The surface that this minibinder covered on the transcriptional regulator BlaI, from Actinomycetes, was formed by two helices and an adjoining pair of strands joined by a short loop. It offered tyrosine, leucine and threonine side chains for packing, with several arginines around them. All structures and outcomes described here were computed, and none was measured.

The target sequence was: MKRLGDLEAEVMNVLWQCDRPQSVHDLRERMADRNPAYTTILTVVTHLHEKGWVERTKQSRAYLYSPVQSRAEATSQALREILDTSTDSAAVLMHFAKTVTDDELDALRGNLPDANR

The 85-residue starting binder was: SAARARKIAKGKQIKNEVVAKYKKYLRRKRAGGGDDDDDDDDDDEKLTAEQMQIFIDDGLSYIDYLEHKELKKEFLSELKEAIAQ

Computed backbone of the complex, before any changes:
Amino acid sequence: MKRLGDLEAEVMNVLWQCDRPQSVHDLRERMADRNPAYTTILTVVTHLHEKGWVERTKQSRAYLYSPVQSRAEATSQALREILDTSTDSAAVLMHFAKTVTDDELDALRGNLPDANR
Amino acid sequence: SAARARKIAKGKQIKNEVVAKYKKYLRRKRAGGGDDDDDDDDDDEKLTAEQMQIFIDDGLSYIDYLEHKELKKEFLSELKEAIAQ
């Protein structure tokens, strides 16, 4: 996953916490403690949209923004890229597997299709 | 109520922000690039034509949500005046 600037990362974090698409006004309100300019947020979401990090839909007159991937999906893609750049990804994966907790293993089994068996 | 008055005040601020930015946008477009104002520490970000339209539409959407007819008329009038200049 390509590096995001500090503000871009904060906007993505806000969007990942939301259950529904957000307008630039919604984002500005959620970030009121920083007091960002409207046009600054608009520029950020425009860049995120151009980079494929967010999608937008028009509702009435305003665009609403939402993440293209969940936080988990984006994190998984970053892990995949780390493995793909490894010269011995099987060894890396084997070492990682030794660190998997029982809770993580149970969650993995509960979300995989066992029906193929 | 105090909550509604605050929302209306925010709507007026949004209108003023959009109109001011639109006037700057139009001046830069007419001047062909600029020494119009090279201080940008105030939120003076240069917008593309698409972004400027989004800014206008978001402002209108906010005012539509307020259901404030006079503020909407004022906003549209000020946008038209900016274009005519």

In the starting model, the binder's first helix placed Ile14 against target His25, while its Lys10 and Glu17 formed salt bridges with target Glu29 and Arg28. In the following loop, Glu45 hydrogen-bonded to target Thr43 and Leu47 rested on target Thr39. The second helix supplied most of the interface: Glu50 paired with target Arg56, Gln51 and Ile54 met target Leu42, Phe55 and Asp58 met target Tyr38, and Asp57, Leu60 and Asp64 gathered around target Arg61. Each round applied edits to the best binder so far, termed the parent.

In round 1, Phe55→Tyr/Asp57→Lys was predicted to destabilize the complex severely. The original side chains had lain against target Tyr38 and Arg61, but the variant could not be placed reliably. A lysine beside an arginine may have been repelled, or the added hydroxyl may have been hard to accommodate. The starting design remained the parent.

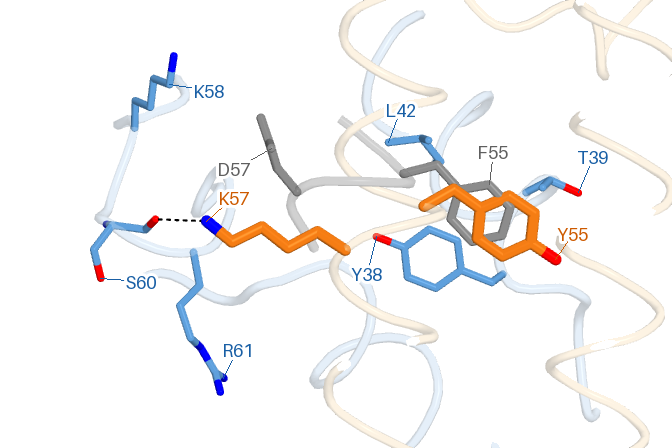
Phe55→Tyr/Asp57→Lys is shown with old side chains in gray, new ones in orange, and target residues, including Tyr38 and Arg61, in blue. Each close-up shows one of several predicted models, with close polar atoms joined by dashes; the text counts only contacts that most of the models share.

Round 2 tried Phe55→Met/Asp57→Asn, and computed binding went up. Met55 still lay against target Tyr38 and Asn57 against target Arg61, although binder Glu50 lost its salt bridge to target Arg56. Flexible methionine may have fitted the tyrosine better than a rigid ring did, but its effect could not be separated from that of the asparagine. Both edits were carried forward.

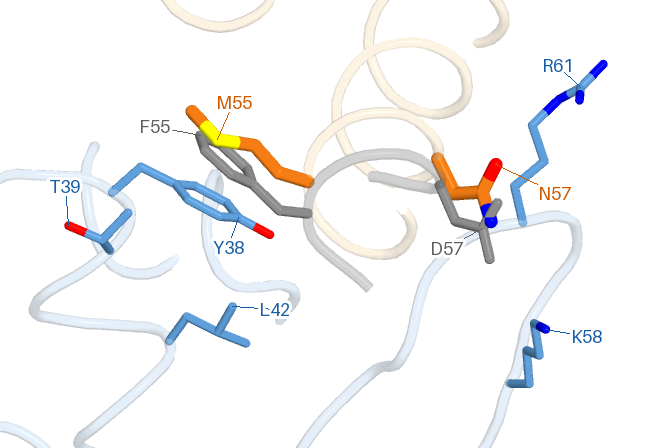
Phe55→Met/Asp57→Asn is shown beside target Tyr38, Leu42 and Arg61.

The round 3 variant, Gln51→Gly/Tyr62→Ser, was predicted to bind worse and was set aside. Glycine kept little of the glutamine's contact with target Leu42, and Ser62, replacing a tyrosine with no consistent partner, only grazed target His25. Binder Lys21 gained contact with target Thr39, but this apparently did not offset the lost packing or glycine's tendency to loosen a helix.

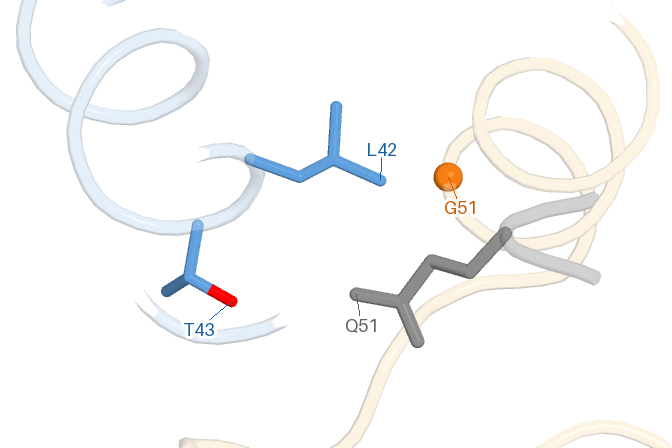
Gln51→Gly is shown with target Leu42 and Thr43.

With Asp58→Ile/Ser61→His in round 4, computed binding went down. In the parent, Asp58 had hydrogen-bonded to target Tyr38 and Ser61 had touched target Ala62. The variant bound elsewhere in the model, with Ile58 against target Leu79, Leu93 and Phe96, and His61 hydrogen-bonded to target Arg80. Exchanging a directional polar contact for a hydrophobic side chain may have encouraged the move, and neither edit was kept.

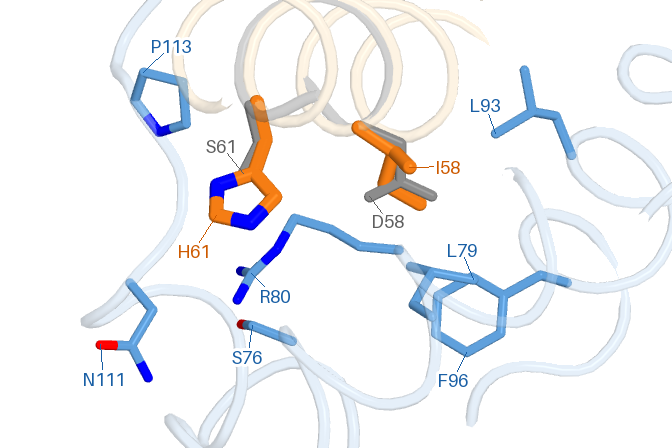
Asp58→Ile/Ser61→His is shown near target Leu79, Arg80, Leu93 and Phe96, with the old binder laid onto the new pose.

Round 5 combined Lys21→Ser/Leu47→Arg/Asp64→Met, which lowered computed binding sharply. No dependable arrangement of the complex emerged. The edits had put a charge where Leu47 covered target Thr39, shortened a lysine near that same threonine, and removed the acid paired with target Arg61. Any of these could have contributed.

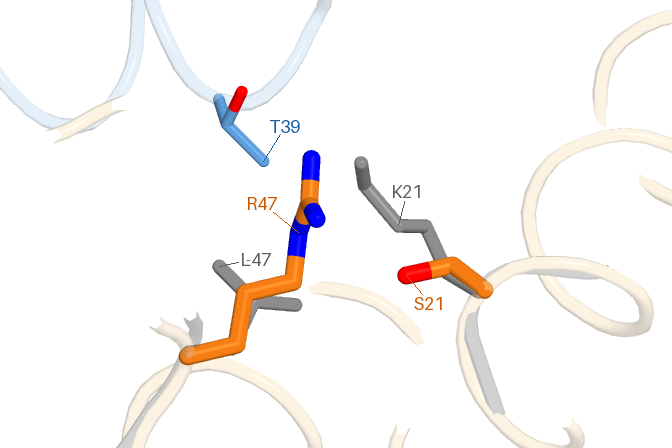
Lys21→Ser and Leu47→Arg are shown near target Thr39, with the variant laid onto the parent's pose.

Gly59→Asp, the sole edit of round 6, was predicted to destabilize the complex greatly. Both residues made only marginal contact with target His25, and binder Lys21 gained packing against target Thr39, so the contacts did not explain the result. Possibly the site had too little room or water for a carboxylate.

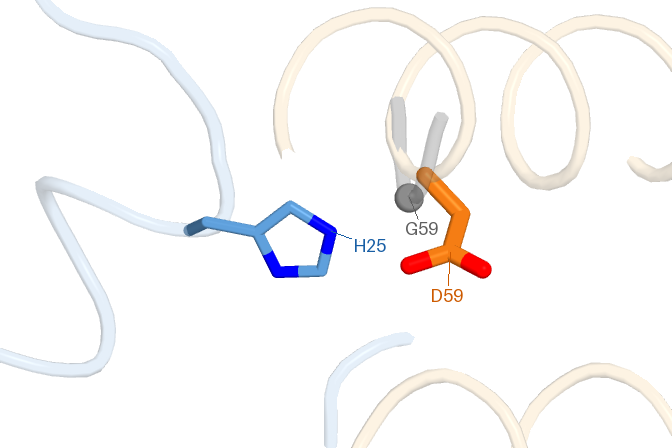
Gly59→Asp is shown next to target His25.

In round 7, Ile54→Thr left computed binding essentially unchanged. Threonine lay against target Leu42 as isoleucine had, suggesting that a smaller side chain with the same β-branching could supply the necessary packing. The parent retained isoleucine.

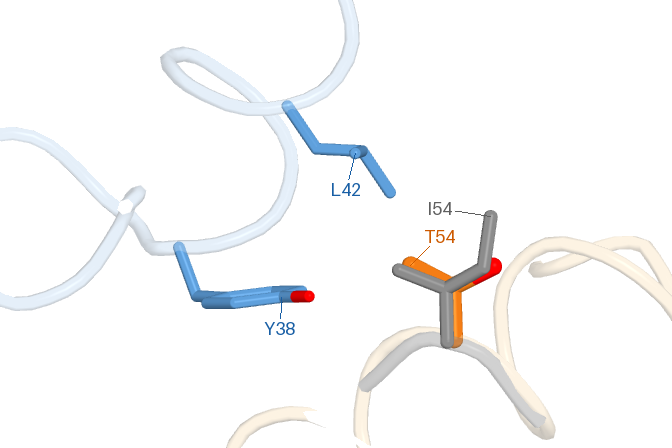
Ile54→Thr is shown with target Tyr38 and Leu42.

Round 8 introduced Tyr62→Gly/Asp64→Glu, and the variant was predicted to bind much worse. Glu64 preserved the salt bridge to target Arg61, and position 62 had no stable contact before or after. The binder nevertheless shifted: its Ile14 and Glu17 left target His25 and Arg28 for Tyr38, and its Leu47 came away from target Thr39. A glycine within the second helix may have weakened the scaffold that held these residues in register.

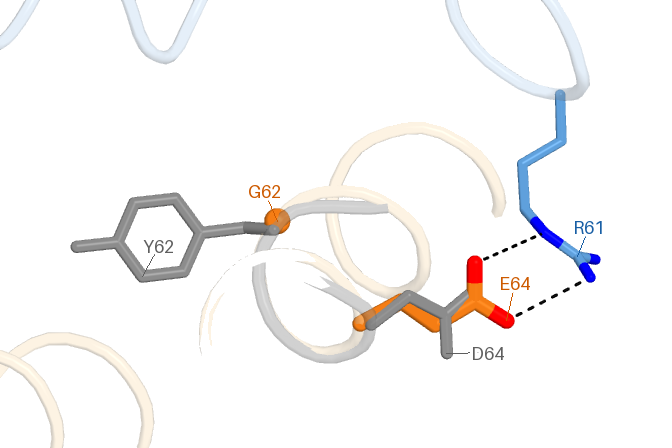
Tyr62→Gly/Asp64→Glu is shown with target Arg61, the old binder being laid onto the new pose.

Ala20→Lys/Gly34→Glu/Asp64→Glu, in round 9, was predicted to stabilize the complex, and all three edits entered the parent. Positions 20 and 34 made no lasting contact with the target in either design. Glu64 kept the salt bridge to target Arg61 and now also packed along it, while binder Glu50 regained target Arg56. The longer acid was a plausible contributor, though indirect effects of the other edits could not be excluded. Its presence here also pointed to Gly62 as the likelier liability in round 8.

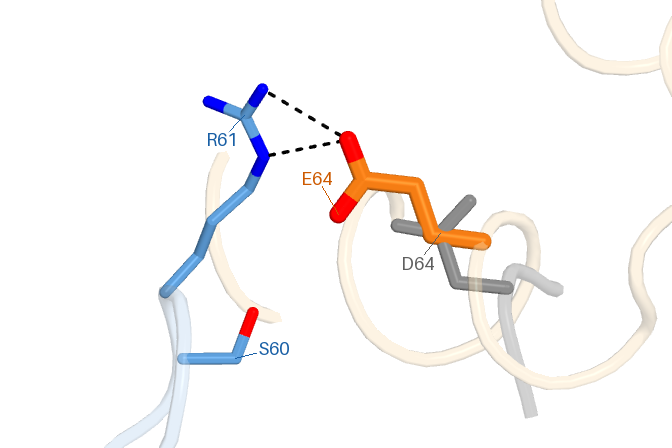
Asp64→Glu is shown beside target Ser60 and Arg61.

After Leu47→Tyr in round 10, computed binding fell steeply. Tyrosine still covered target Thr39, and binder Met55 and Asp58 gained contacts with target Thr39 and Ala62, respectively, but binder Gln51 lost its packing against target Leu42. The bulkier ring may have altered how the start of the second helix was seated.

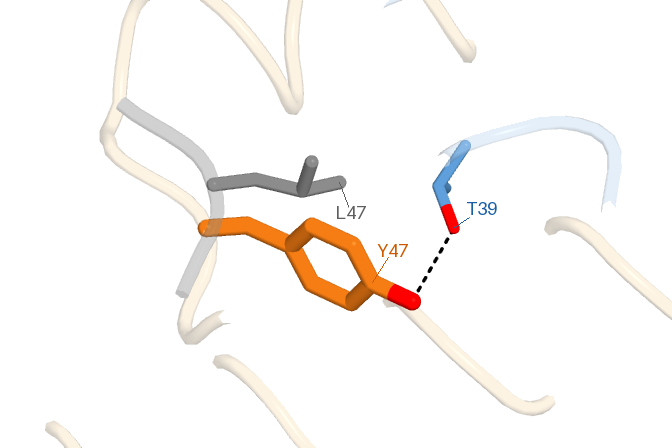
Leu47→Tyr is shown with target Thr39.

Round 11 tested Ile14→Val/Ser61→Ala, which was predicted to bind far worse. Ile14 had rested on target His25, and Ser61 had brushed target Arg61 and Ala62. Neither replacement held a consistent contact, and the binder adopted a different pose. These small side-chain losses seemed enough to unsettle it, although their separate effects were unknown.

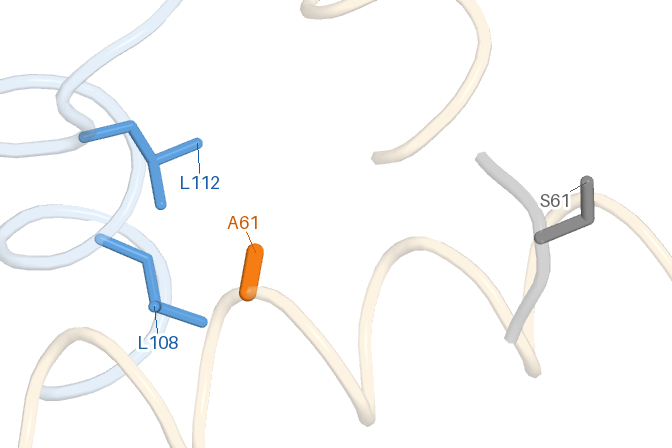
Ser61→Ala is shown with target Leu108 and Leu112, the old binder being laid onto the new pose.

In round 12, Asp58→Trp was predicted to be strongly destabilizing. Aspartate had both packed against target Tyr38 and hydrogen-bonded to it, whereas the tryptophan variant had no credible placement. Together with round 4, this suggested that the site needed a compact hydrogen-bond acceptor.

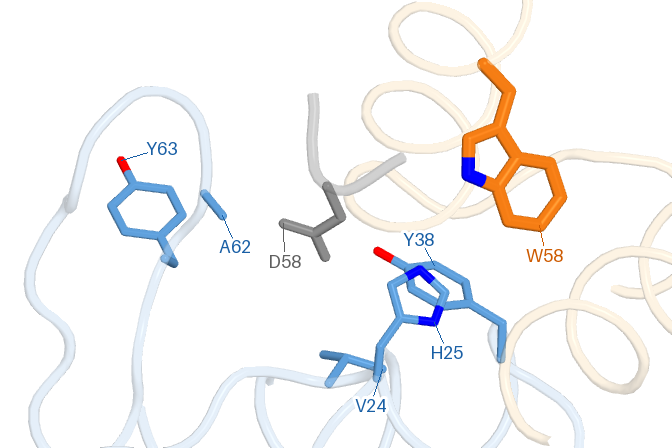
Asp58→Trp is shown among target Val24, His25, Tyr38 and Tyr63, with the variant laid onto the parent's pose.

Asn57→Asp/Ser61→Tyr/Glu64→Asn followed in round 13 and brought a large drop in computed binding. Asp57 added a salt bridge to target Arg61, and Tyr61 spread over target Gln59, Ser60 and Ala62. However, Asn64 lost the glutamate's hold on that arginine, and binder Leu60 also parted from it. The new contacts apparently could not replace those made farther along the helix.

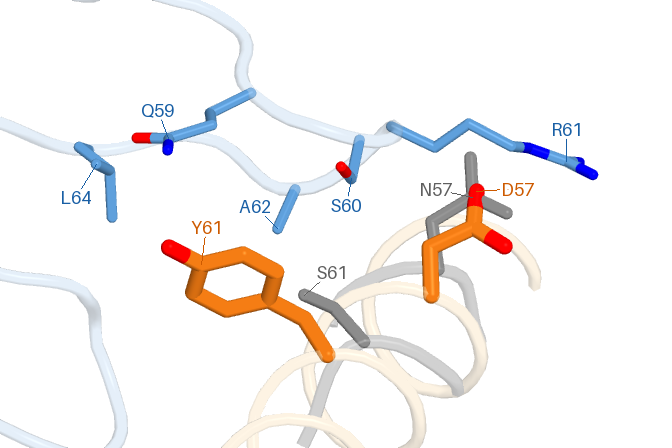
Asn57→Asp and Ser61→Tyr are shown with target Gln59, Ser60, Arg61 and Ala62.

Round 14 made the edit Lys21→Gln, and the variant, predicted to bind better, became the parent. Glutamine lay against target Thr39 as lysine had, but neighboring contacts grew: binder Glu45 packed against target Thr43, binder Gln51 hydrogen-bonded to target Thr46, and binder Met55 reached target Thr39. A neutral amide, less costly to shield from water than a charged amine, may have let the binder settle closer to this threonine-rich helix.

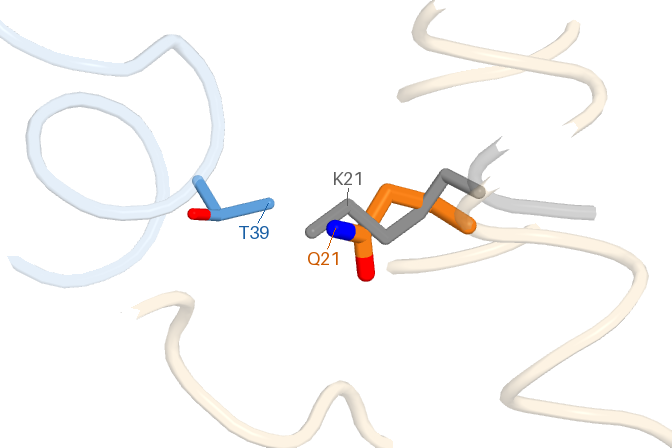
Lys21→Gln is shown beside target Thr39.

Tyr62→Gln, in round 15, made no appreciable difference to computed binding and was not adopted. Glutamine reached target His25, whereas tyrosine had lacked a regular partner. The aromatic ring thus appeared dispensable, and the extra contact brought no evident benefit.

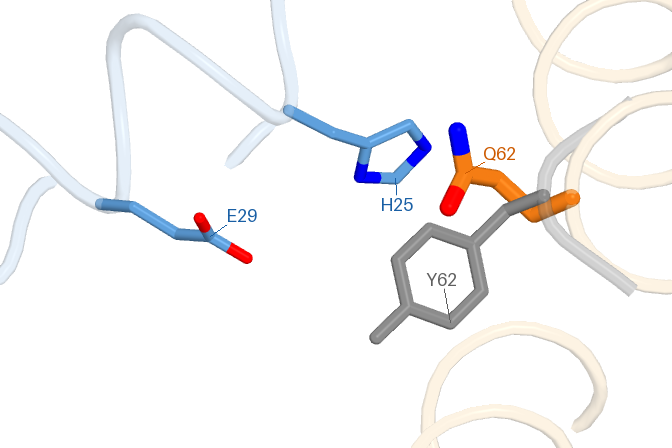
Tyr62→Gln is shown with target His25 and Glu29.

In round 16, Gln21→Ala lowered computed binding. Alanine fell short of target Thr39, and binder Glu45 lost its packing against target Thr43. The advantage of glutamine therefore probably depended on its reach as well as its lack of charge, and it stayed in the parent.

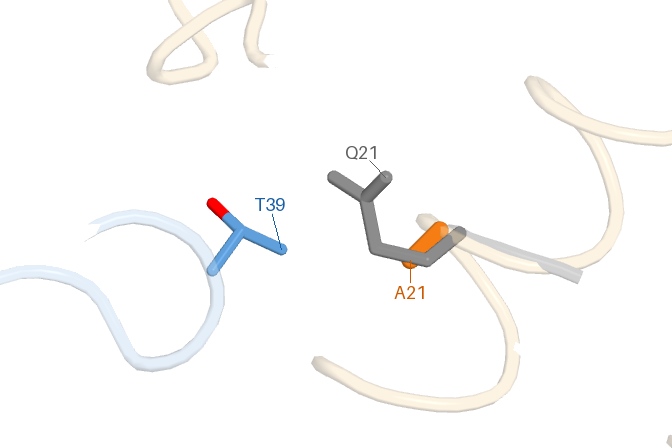
Gln21→Ala is shown near target Thr39.

Round 17 brought together Ile54→Phe/Asn57→Ser/Tyr62→Lys, which was predicted to destabilize the complex severely. In the parent, Ile54 had lain against target Tyr63 and Asn57 against target Arg61, but the variant's position was too uncertain to assign contacts. Crowding by phenylalanine and lost packing at position 57 were both possible causes, and an effect of the lysine could not be ruled out.

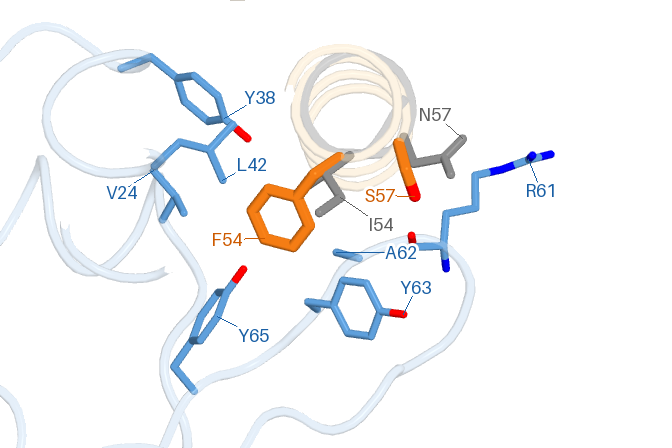
Ile54→Phe and Asn57→Ser are shown near target Leu42, Arg61 and Tyr63, with the variant laid onto the parent's pose.

With Ile54→Ala in round 18, the design was predicted to bind much worse. Alanine gave up the contact with target Tyr63 and only skimmed target Tyr38 and Leu42. The binder slid, gaining some contacts but losing those of its Gln21, Glu45 and Glu50 with target Thr39, Thr43 and Arg56. Since threonine had been tolerated in an earlier parent, the position seemed to require moderate bulk more than strict hydrophobicity.

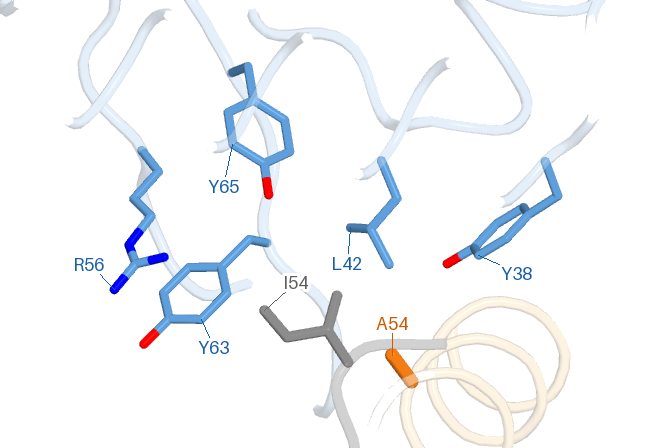
Ile54→Ala is shown among target Tyr38, Leu42, Arg56 and Tyr63.

Round 19 examined Glu64→Ile, and computed binding went down sharply. Glutamate had both lain along target Arg61 and paired with its charge, and without it no reliable complex was obtained. Isoleucine could offer a nonpolar surface but no salt bridge, which suggested that the acid itself mattered, in keeping with rounds 5 and 13.

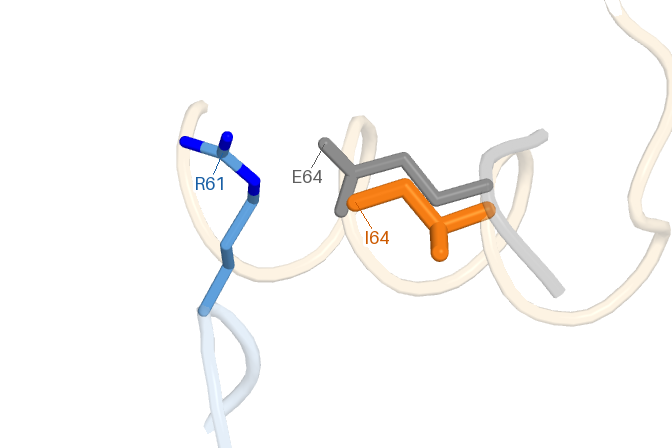
Glu64→Ile is shown beside target Arg61, with the variant laid onto the parent's pose.

The best design overall was the one produced in round 14, carrying Ala20→Lys/Lys21→Gln/Gly34→Glu/Phe55→Met/Asp57→Asn/Asp64→Glu. It was predicted to bind far better than the starting binder, and its interface was modelled with confidence.

Its sequence was: SAARARKIAKGKQIKNEVVKQYKKYLRRKRAGGEDDDDDDDDDDEKLTAEQMQIMINDGLSYIEYLEHKELKKEFLSELKEAIAQ

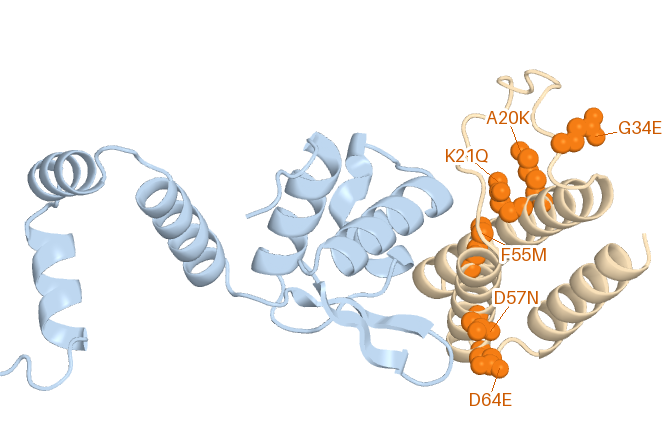
The whole final complex is shown with the target in pale blue, the binder in pale orange, and side chains that differ from the start as orange spheres.

Taken together, the predictions favored a binder whose second helix spanned target Leu42, Tyr38, Tyr63 and Arg61 with closely sized side chains. They preferred a medium, β-branched residue at binder position 54, a compact hydrogen-bonding aspartate at 58, and glycine over aspartate at 59. At position 64 they favored an acid to pair with target Arg61, and every variant lacking one was predicted to bind far worse. Met55 and Asn57 were favored as a pair, and the choice of glutamate over aspartate at 64 was supported only alongside other edits.

Against target Thr39, the predictions favored glutamine over lysine or alanine at binder position 21, and leucine over tyrosine at 47. The packing of binder Ile14 on target His25 was retained, as were the salt bridges of binder Lys10, Glu17 and Glu50, though none was tested alone. The changes to avoid, on this computed evidence, were large aromatic rings at binder positions 47 and 58, truncation to alanine at 21 or 54, loss of the charge at 64 and, less certainly, new glycines within the second helix.